# Designing a minibinder against MntR

The binder covers a mostly helical patch of MntR, a transcriptional regulator from Pirellulaceae, where nonpolar side chains lie beside a histidine-bearing loop and several charged residues. Everything said here about structures and outcomes comes from computational prediction, not measurement.

Target sequence: MRKPSTRSSPTKNQHESVRKDHAIETAQDYVEAIDDLIAEKGECRLVEIARRFAVSHVTANRTVARLKRDGFVQSEPYGPISLTASGRRMAIESRRRHEIVLRFLKTLGVREETAVLDAEGMEHHVSEETLQAMERYVQRETETAEETNSSGKNPVAVNTKPRRRG

Starting binder, 76 residues: SLIELIEIVARAIRYLAKKGSKSFKYAKILLKAAARQINKQSGLENPKEVKKKNKKLEKRYRKAKKKFKKKKKKKR

Predicted starting complex, target first:
Amino acid sequence: MRKPSTRSSPTKNQHESVRKDHAIETAQDYVEAIDDLIAEKGECRLVEIARRFAVSHVTANRTVARLKRDGFVQSEPYGPISLTASGRRMAIESRRRHEIVLRFLKTLGVREETAVLDAEGMEHHVSEETLQAMERYVQRETETAEETNSSGKNPVAVNTKPRRRG
Amino acid sequence: SLIELIEIVARAIRYLAKKGSKSFKYAKILLKAAARQINKQSGLENPKEVKKKNKKLEKRYRKAKKKFKKKKKKKR
Repeated sequence: MRKPSTRSSPTKNQHESVRKDHAIETAQDYVEAIDDLIAEKGECRLVEIARRFAVSHVTANRTVARLKRDGFVQSEPYGPISLTASGRRMAIESRRRHEIVLRFLKTLGVREETAVLDAEGMEHHVSEETLQAMERYVQRETETAEETNSSGKNPVAVNTKPRRRG
Repeated sequence: SLIELIEIVARAIRYLAKKGSKSFKYAKILLKAAARQINKQSGLENPKEVKKKNKKLEKRYRKAKKKFKKKKKKKR
């Protein structure tokens, strides 16, 4: 659909849109991994990125260089890699999407290990509107389960899982 | 509710169909997960309405998949 800005042919416009989507997905995966590596090990080095994605150092370096140009990561030459403010926002958003899809799949009875893998693959391909619907569904299913238990027990939980007010 | 679940999955399938063939595997994942829940709980809710909406969901998925395959042939 990206036809308006350049008036390119439909075939070329479609290919450019697919490349943009892939680049964004790669960026999201990388910033999330960089954030994880810093949390796990105190710093993030290129070799750990290459290992985590099962790619060559050359491939990882090209991707990191692109992320530097795009403003998501920063580093000195051969130094540790960190996130810019934009990169951190992107990592936070990627985690949010992952968590919503993961909880939805688990609510539908998908085993934890499978749900993690499916959520990772799916999180880039779900619209914000659908994510919000998934989140509301999970919330309502949780509230319904609590209402069933509460009618028999009436717990007074302090900030662990208050139902509610009313 | 199962009606709400079916509507979420229908919305997701429509969106994924717009994004391309790579996205259809995720539509299938969602459909399978939803079908499992529907089968588990269908007797606990209005079964006629659930069955009717689930048939419409499956029909929508097949229509989207067929339309996408036609788009690929026409393009090439």

The binder meets this patch with two helices. Helix 1 lies along the target's Phe104, Ala133, Tyr137 and the His125 loop, while helix 2 crosses the target's Leu108, Asp118, Gly121 and Met122. Each round changes the current lead, the best design so far, which at first is the starting binder. All changes are to the binder.

## Round 1: Leu5→Val, Ile8→Val, Tyr26→Asn

Problem: What happens when side chains shrink on both helices?

Solution: Predicted affinity falls sharply, and no reliable pose emerges. In the lead, Leu5 and Ile8 cover the target's Phe104 and Tyr137, while Tyr26 rests on target Gly121, Met122 and His125. Lost packing is a plausible cause, but no single change can be blamed.

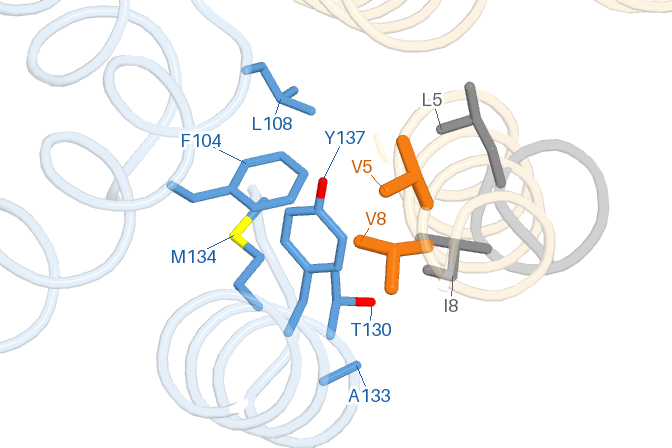
Ile8→Val and Leu5→Val near target Phe104, Leu108 and Tyr137, with old side chains gray, new ones orange and target residues blue. Throughout, dashed lines are the polar contacts of just the one model drawn; only those that persist from model to model count as bonds in the text.

## Round 2: Ala33→Val

Problem: Does a larger nonpolar residue help at this helix 2 position?

Solution: Predicted binding is essentially unchanged, so the lead stays. Valine keeps alanine's contact with target Leu108 and also reaches target Val110. There seems to be room for it, but little reward.

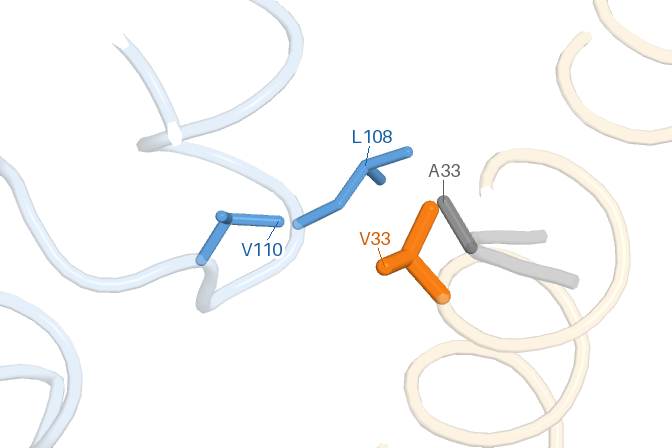
Ala33→Val beside target Leu108 and Val110.

## Round 3: Lys22→Arg

Problem: Does it matter which positive residue sits here on helix 2?

Solution: Predicted affinity rises, and this variant becomes the current lead. Lys22 has no lasting contact with the target. Arg22 lies against the target's His22, hydrogen-bonds to it and forms a salt bridge with target Glu25. Its broad guanidinium group probably engages both partners more readily than lysine's amine can.

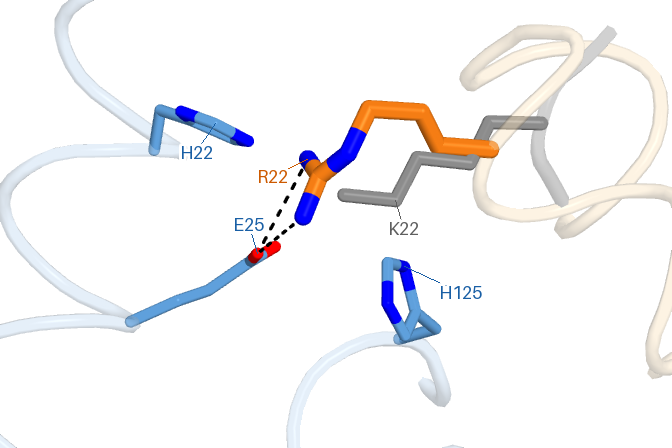
Lys22→Arg with target His22, Glu25 and His125.

## Round 4: Ala12→Thr, Arg22→Asn, Gln41→Asn

Problem: How do these small polar replacements fare together?

Solution: The calculation strongly disfavors them. Asn22 gives up arginine's bonds to target His22 and Glu25, and binder Tyr26 loses contact with target His125. Thr12 only grazes the target, as alanine does, and Asn41 loses glutamine's faint contact with target Glu141. Arginine's loss probably contributes, though it is not isolated.

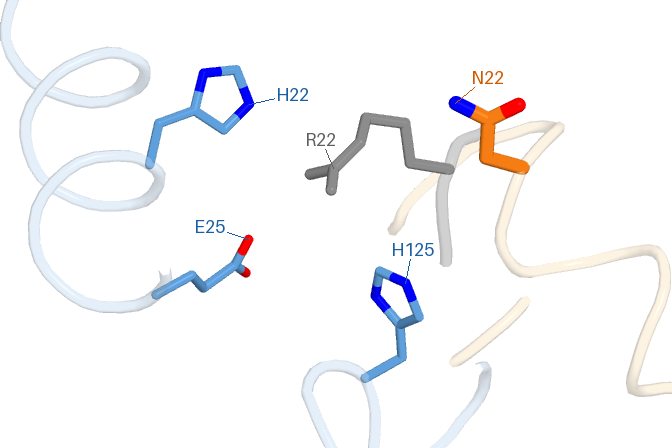
Arg22→Asn with target His22, Glu25 and His125.

## Round 5: Ile8→Val

Problem: What does this helix 1 change do alone?

Solution: The model finds the variant about as likely to bind, and the lead stays. Valine keeps the target's Phe104 and Ala133 and trades target Tyr137 for Met134, while binder Val9 gains contact with that same phenylalanine. This suggests that round 1's result depends on its other changes.

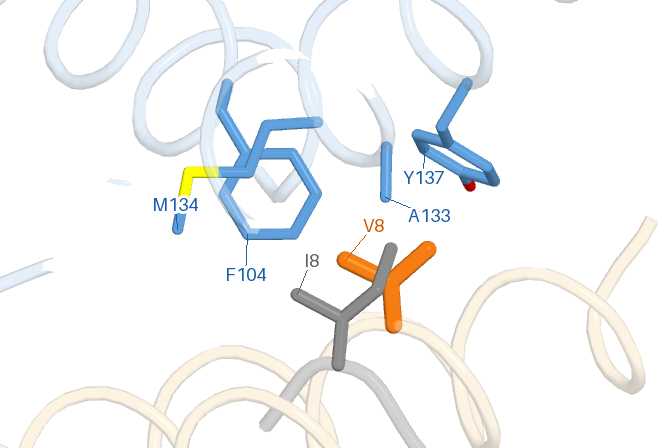
Ile8→Val among target Phe104, Ala133, Met134 and Tyr137.

## Round 6: Ile29→Arg

Problem: Is a positive charge useful at this helix 2 position?

Solution: Predicted binding is reduced. Ile29 lies against target Asp118 and Met122, whereas arginine makes a salt bridge with the aspartate and leaves the methionine. Binder Lys19 and Ser23 also lose hydrogen bonds to the target's His124 backbone and His125. The new ion pair apparently does not repay these losses.

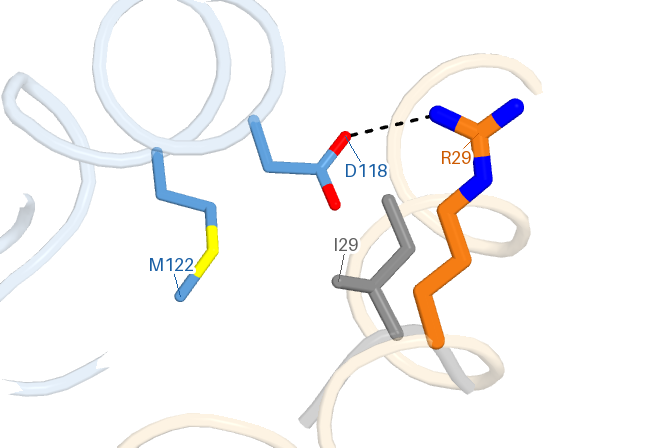
Ile29→Arg beside target Asp118 and Met122.

## Round 7: Leu5→Ser, Arg22→Tyr, Ser23→His

Problem: What follows from a smaller residue on helix 1 and two rings on helix 2?

Solution: The variant is far less likely to bind, by the model, which cannot place it with confidence. The changes remove Leu5's nonpolar bulk, the charge that pairs Arg22 with target Glu25, and the Ser23 side chain that hydrogen-bonds to target His125. Any of these could matter.

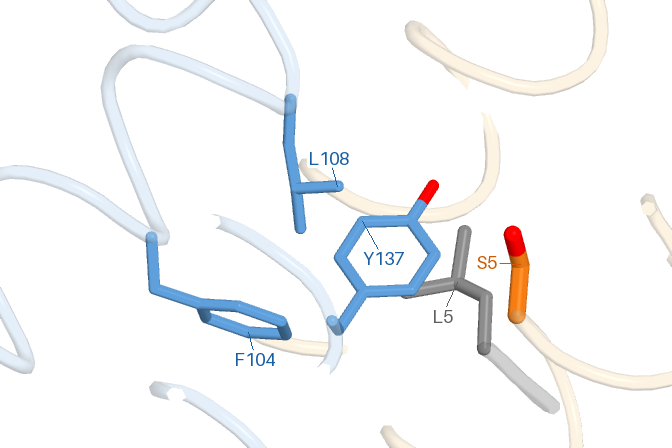
Leu5→Ser near target Phe104, Leu108 and Tyr137, with the variant overlaid on the earlier design's pose.

## Round 8: Leu30→Thr

Problem: How does threonine compare with leucine here on helix 2?

Solution: This single change is predicted to destabilize the complex severely, leaving no dependable pose. Leu30 rests against target Met122. Threonine is shorter, polar and less suited to a helix, so it probably supports this nonpolar contact poorly.

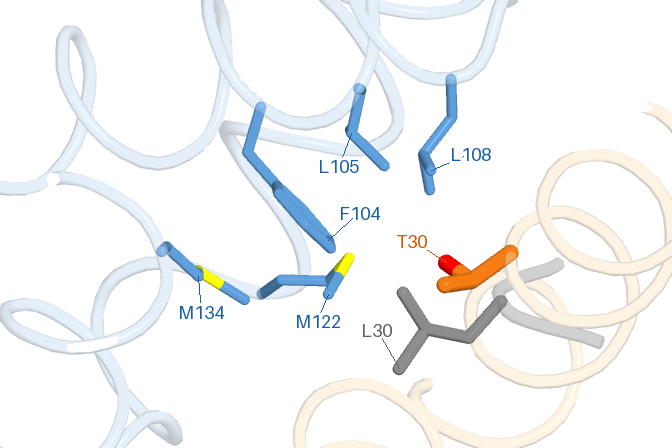
Leu30→Thr among target Phe104, Leu108 and Met122.

## Round 9: Leu5→Gln, Arg11→His, Ala34→Ser

Problem: What is the effect of these neutral polar replacements across both helices?

Solution: Predicted affinity falls. Gln5 retains the target's Leu108 and Tyr137 but loses Phe104. His11 keeps arginine's contact with target Glu129, adds a hydrogen bond there and reaches target Thr130. Ser34, like alanine, only brushes target Leu108. An amide in leucine's nonpolar site is one possible cost, and binder Ser23's lost hydrogen bond to target His125 is another.

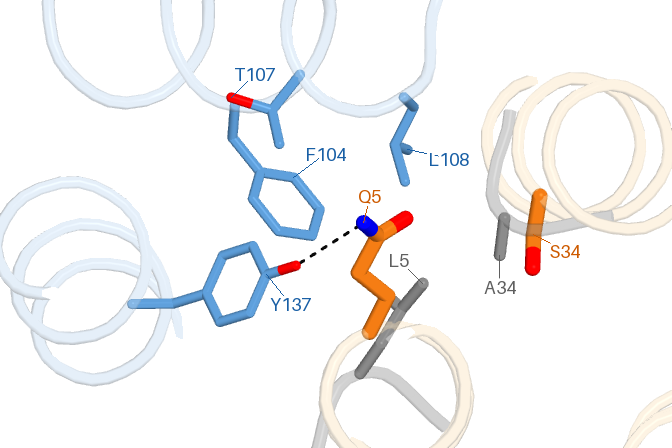
Leu5→Gln and Ala34→Ser near target Phe104, Leu108 and Tyr137.

## Round 10: Tyr26→Gln

Problem: Can an amide stand in for this helix 2 ring?

Solution: Predicted binding is greatly reduced, and the pose becomes uncertain. In the starting design, Tyr26 spreads over target Gly121, Met122 and His125 and hydrogen-bonds to the glycine's backbone. Glutamine can form hydrogen bonds but lacks a broad face, so the ring seems to be what counts. Round 1's asparagine fits this reading.

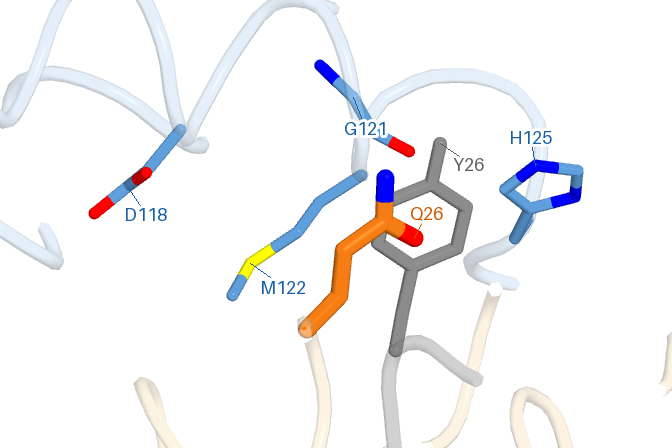
Tyr26→Gln with target Asp118, Gly121, Met122 and His125.

## Round 11: Glu4→Asp

Problem: Does the length of this acidic helix 1 residue matter?

Solution: The calculation disfavors the shorter acid. Aspartate preserves the salt bridge with target Arg140 but loses glutamate's contact with target Tyr137. The extra methylene probably lets glutamate serve both partners.

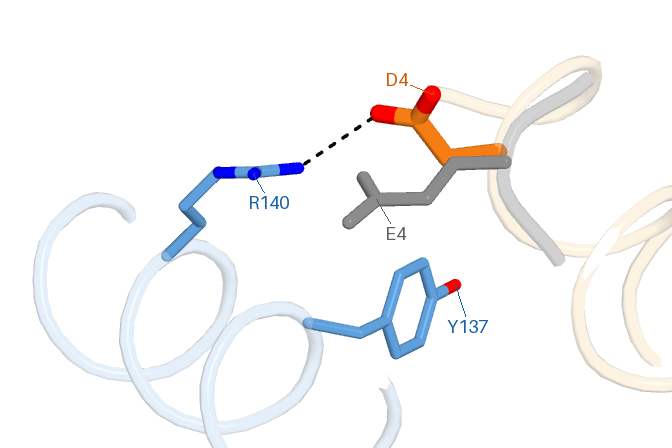
Glu4→Asp beside target Tyr137 and Arg140.

## Round 12: Leu5→Arg, Leu16→Tyr, Lys18→Phe

Problem: How does helix 1 respond to these bulkier residues?

Solution: Predicted affinity drops steeply, with no trustworthy pose. In the lead, Leu5 occupies the patch formed by target Phe104, Leu108 and Tyr137, Leu16 meets target His125, and Lys18 has no stable partner on the target. A charge should suit that nonpolar patch badly, although the aromatic changes may share the blame.

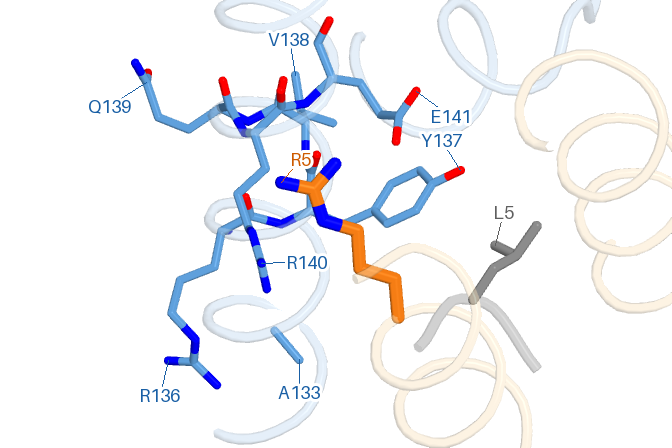
Leu5→Arg near target Arg136, Tyr137 and Arg140, with the variant overlaid on the earlier design's pose.

## Round 13: Arg11→His, Lys19→Tyr, Arg36→Met

Problem: What comes of replacing these positive residues on both helices?

Solution: By the model, the variant is less likely to bind. His11 moves from arginine's partner, target Glu129, to a hydrogen bond with target Thr130. Tyr19 loses lysine's hydrogen bond to the target's His124 backbone, and Met36 only skims target Gly109, where arginine sits closely. The cost may be spread across these losses.

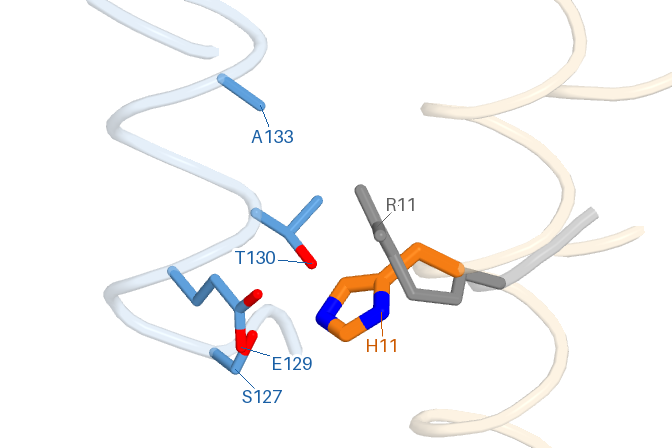
Arg11→His with target Ser127, Glu129 and Thr130.

## Round 14: Leu16→Ser, Lys19→Met, Ala33→Ile

Problem: How do two helix 1 changes combine with a larger residue on helix 2?

Solution: They are predicted to destabilize the complex greatly, and the binder shifts. Ser16 and Met19 lose their predecessors' contacts with target His125 and His124, respectively. Ile33 touches target Leu108 and Val110, as valine does in round 2, while binder Glu4 ends up near the like-charged target Glu141. A looser hold on the loop may explain the shift, but so may isoleucine's bulk.

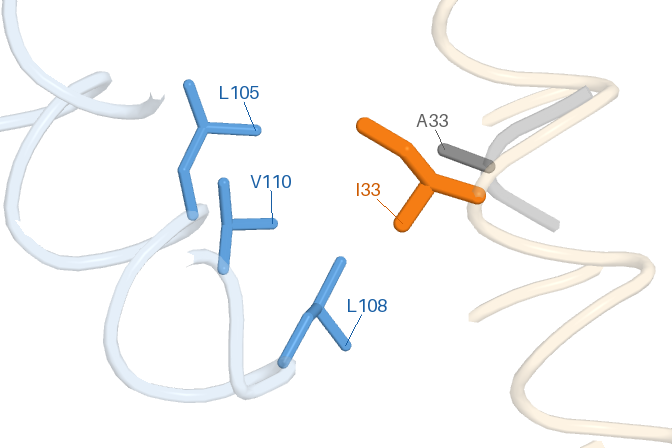
Ala33→Ile near target Leu108 and Val110, with the old binder overlaid on the new pose.

## Round 15: Leu16→Met

Problem: What does an unbranched nonpolar residue do here on helix 1?

Solution: Predicted binding is improved, making this the current lead. Methionine touches target His125 just as leucine does, while binder Ile8 gains target Met134 and binder Arg11 gains target Thr130. Its flexibility may let the helix settle better, though its own contacts do not explain the gain.

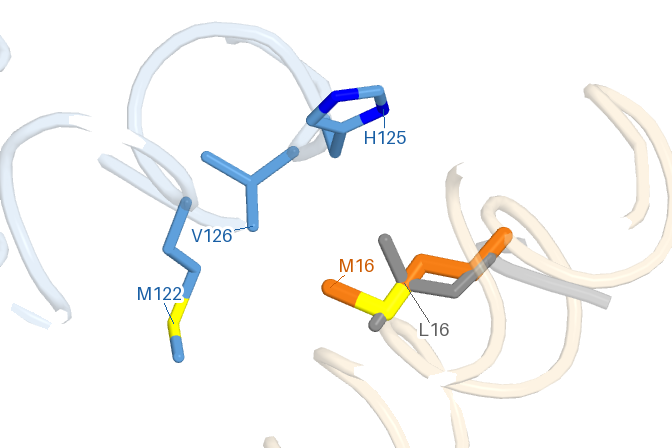
Leu16→Met with target Met122, His125 and Val126.

## Round 16: Leu5→Phe, Arg22→Gln, Leu30→His

Problem: What happens when two leucines become rings and an arginine becomes an amide?

Solution: The calculation heavily disfavors the variant and settles on no clear pose. In the lead, Leu5 and Leu30 both touch target Phe104, and Arg22 pairs with target Glu25. Rigid rings may fit the leucine sites poorly, and glutamine cannot make the salt bridge, but these effects cannot be separated.

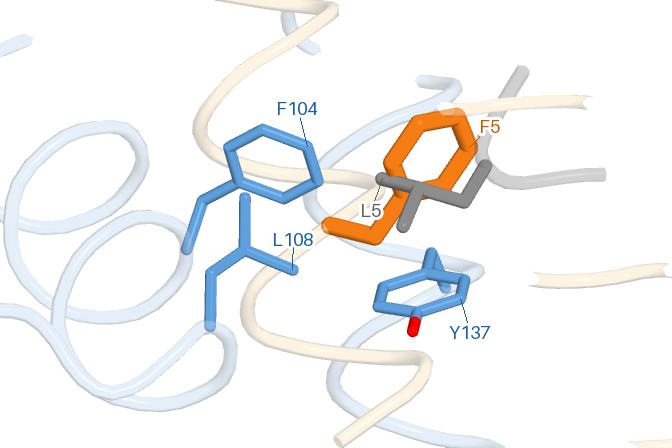
Leu5→Phe near target Phe104, Leu108 and Tyr137, with the variant overlaid on the earlier design's pose.

## Round 17: Ile8→Val, Tyr26→Trp, Gln37→His

Problem: How does a trimmed helix 1 residue combine with two new rings on helix 2?

Solution: Predicted affinity rises, and all three changes pass into the current lead. Trp26 keeps tyrosine's contacts with target Gly121, Met122 and His125 and extends to target Asp118. His37 meets target Leu108 as glutamine does. Val8 gives up target Tyr137, and binder Met16 leaves target His125. Since valine alone is neutral in round 5, the broader ring is a plausible source of the gain, but neither helix 2 change is tested alone.

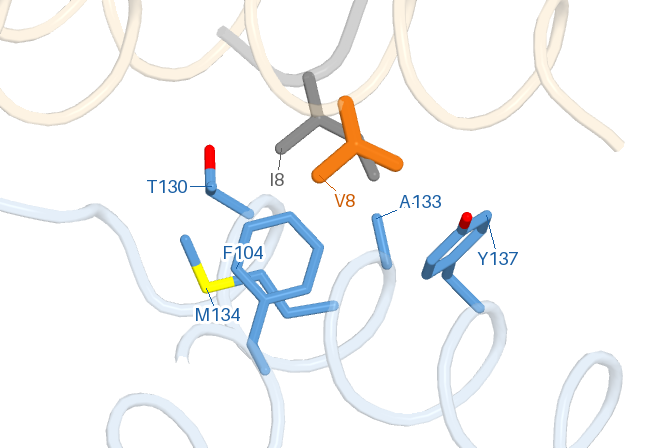
Ile8→Val among target Phe104, Ala133, Met134 and Tyr137.

## Round 18: Arg11→Ser

Problem: What does a small hydroxyl side chain do at this helix 1 position?

Solution: Predicted binding stays about level, and the lead is kept. Serine exchanges arginine's salt bridge with target Glu129 for a hydrogen bond to target Thr130. That salt bridge appears dispensable, perhaps because the new bond compensates.

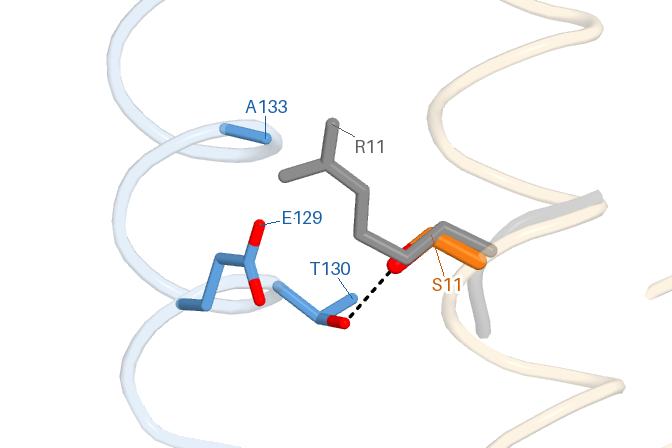
Arg11→Ser with target Glu129, Thr130 and Ala133.

## The resulting design

The best design comes from round 17 and carries Ile8→Val, Leu16→Met, Lys22→Arg, Tyr26→Trp and Gln37→His. The calculation favors it far above the start and predicts its interface with confidence.

Final binder: SLIELIEVVARAIRYMAKKGSRSFKWAKILLKAAARHINKQSGLENPKEVKKKNKKLEKRYRKAKKKFKKKKKKKR

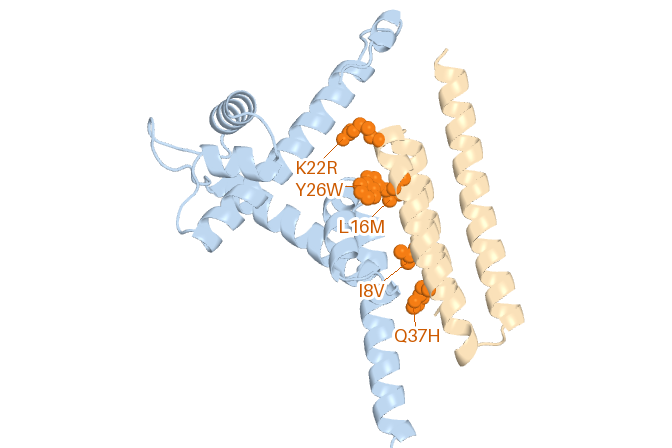
The whole final complex, with the target pale blue, the binder pale orange and side chains that differ from the start as orange spheres.

## What this target wants from a binder

The predictions favor a nonpolar center over the target's Phe104, Leu108 and Met122, supplied by binder Leu5 and Leu30, with valine or isoleucine at position 8. Leucine has the clearest support at position 30, since position 5 is only ever changed alongside others. Binder position 26 calls for a large aromatic ring across target Gly121, Met122 and His125. Methionine is favored at binder position 16, and binder Tyr15 and Ser23 also hold the His125 loop in the final model.

Around this center, the predictions favor charged side chains that add a close contact to their salt bridge: binder Arg22 at target His22 and Glu25, and binder Glu4 at target Tyr137 and Arg140. Binder position 11 tolerates serine, and position 33 tolerates valine.

The calculation argues against polar replacements for the binder's central leucines, an amide at position 26, a shorter acid at position 4, and trading position 29's nonpolar contact for a salt bridge.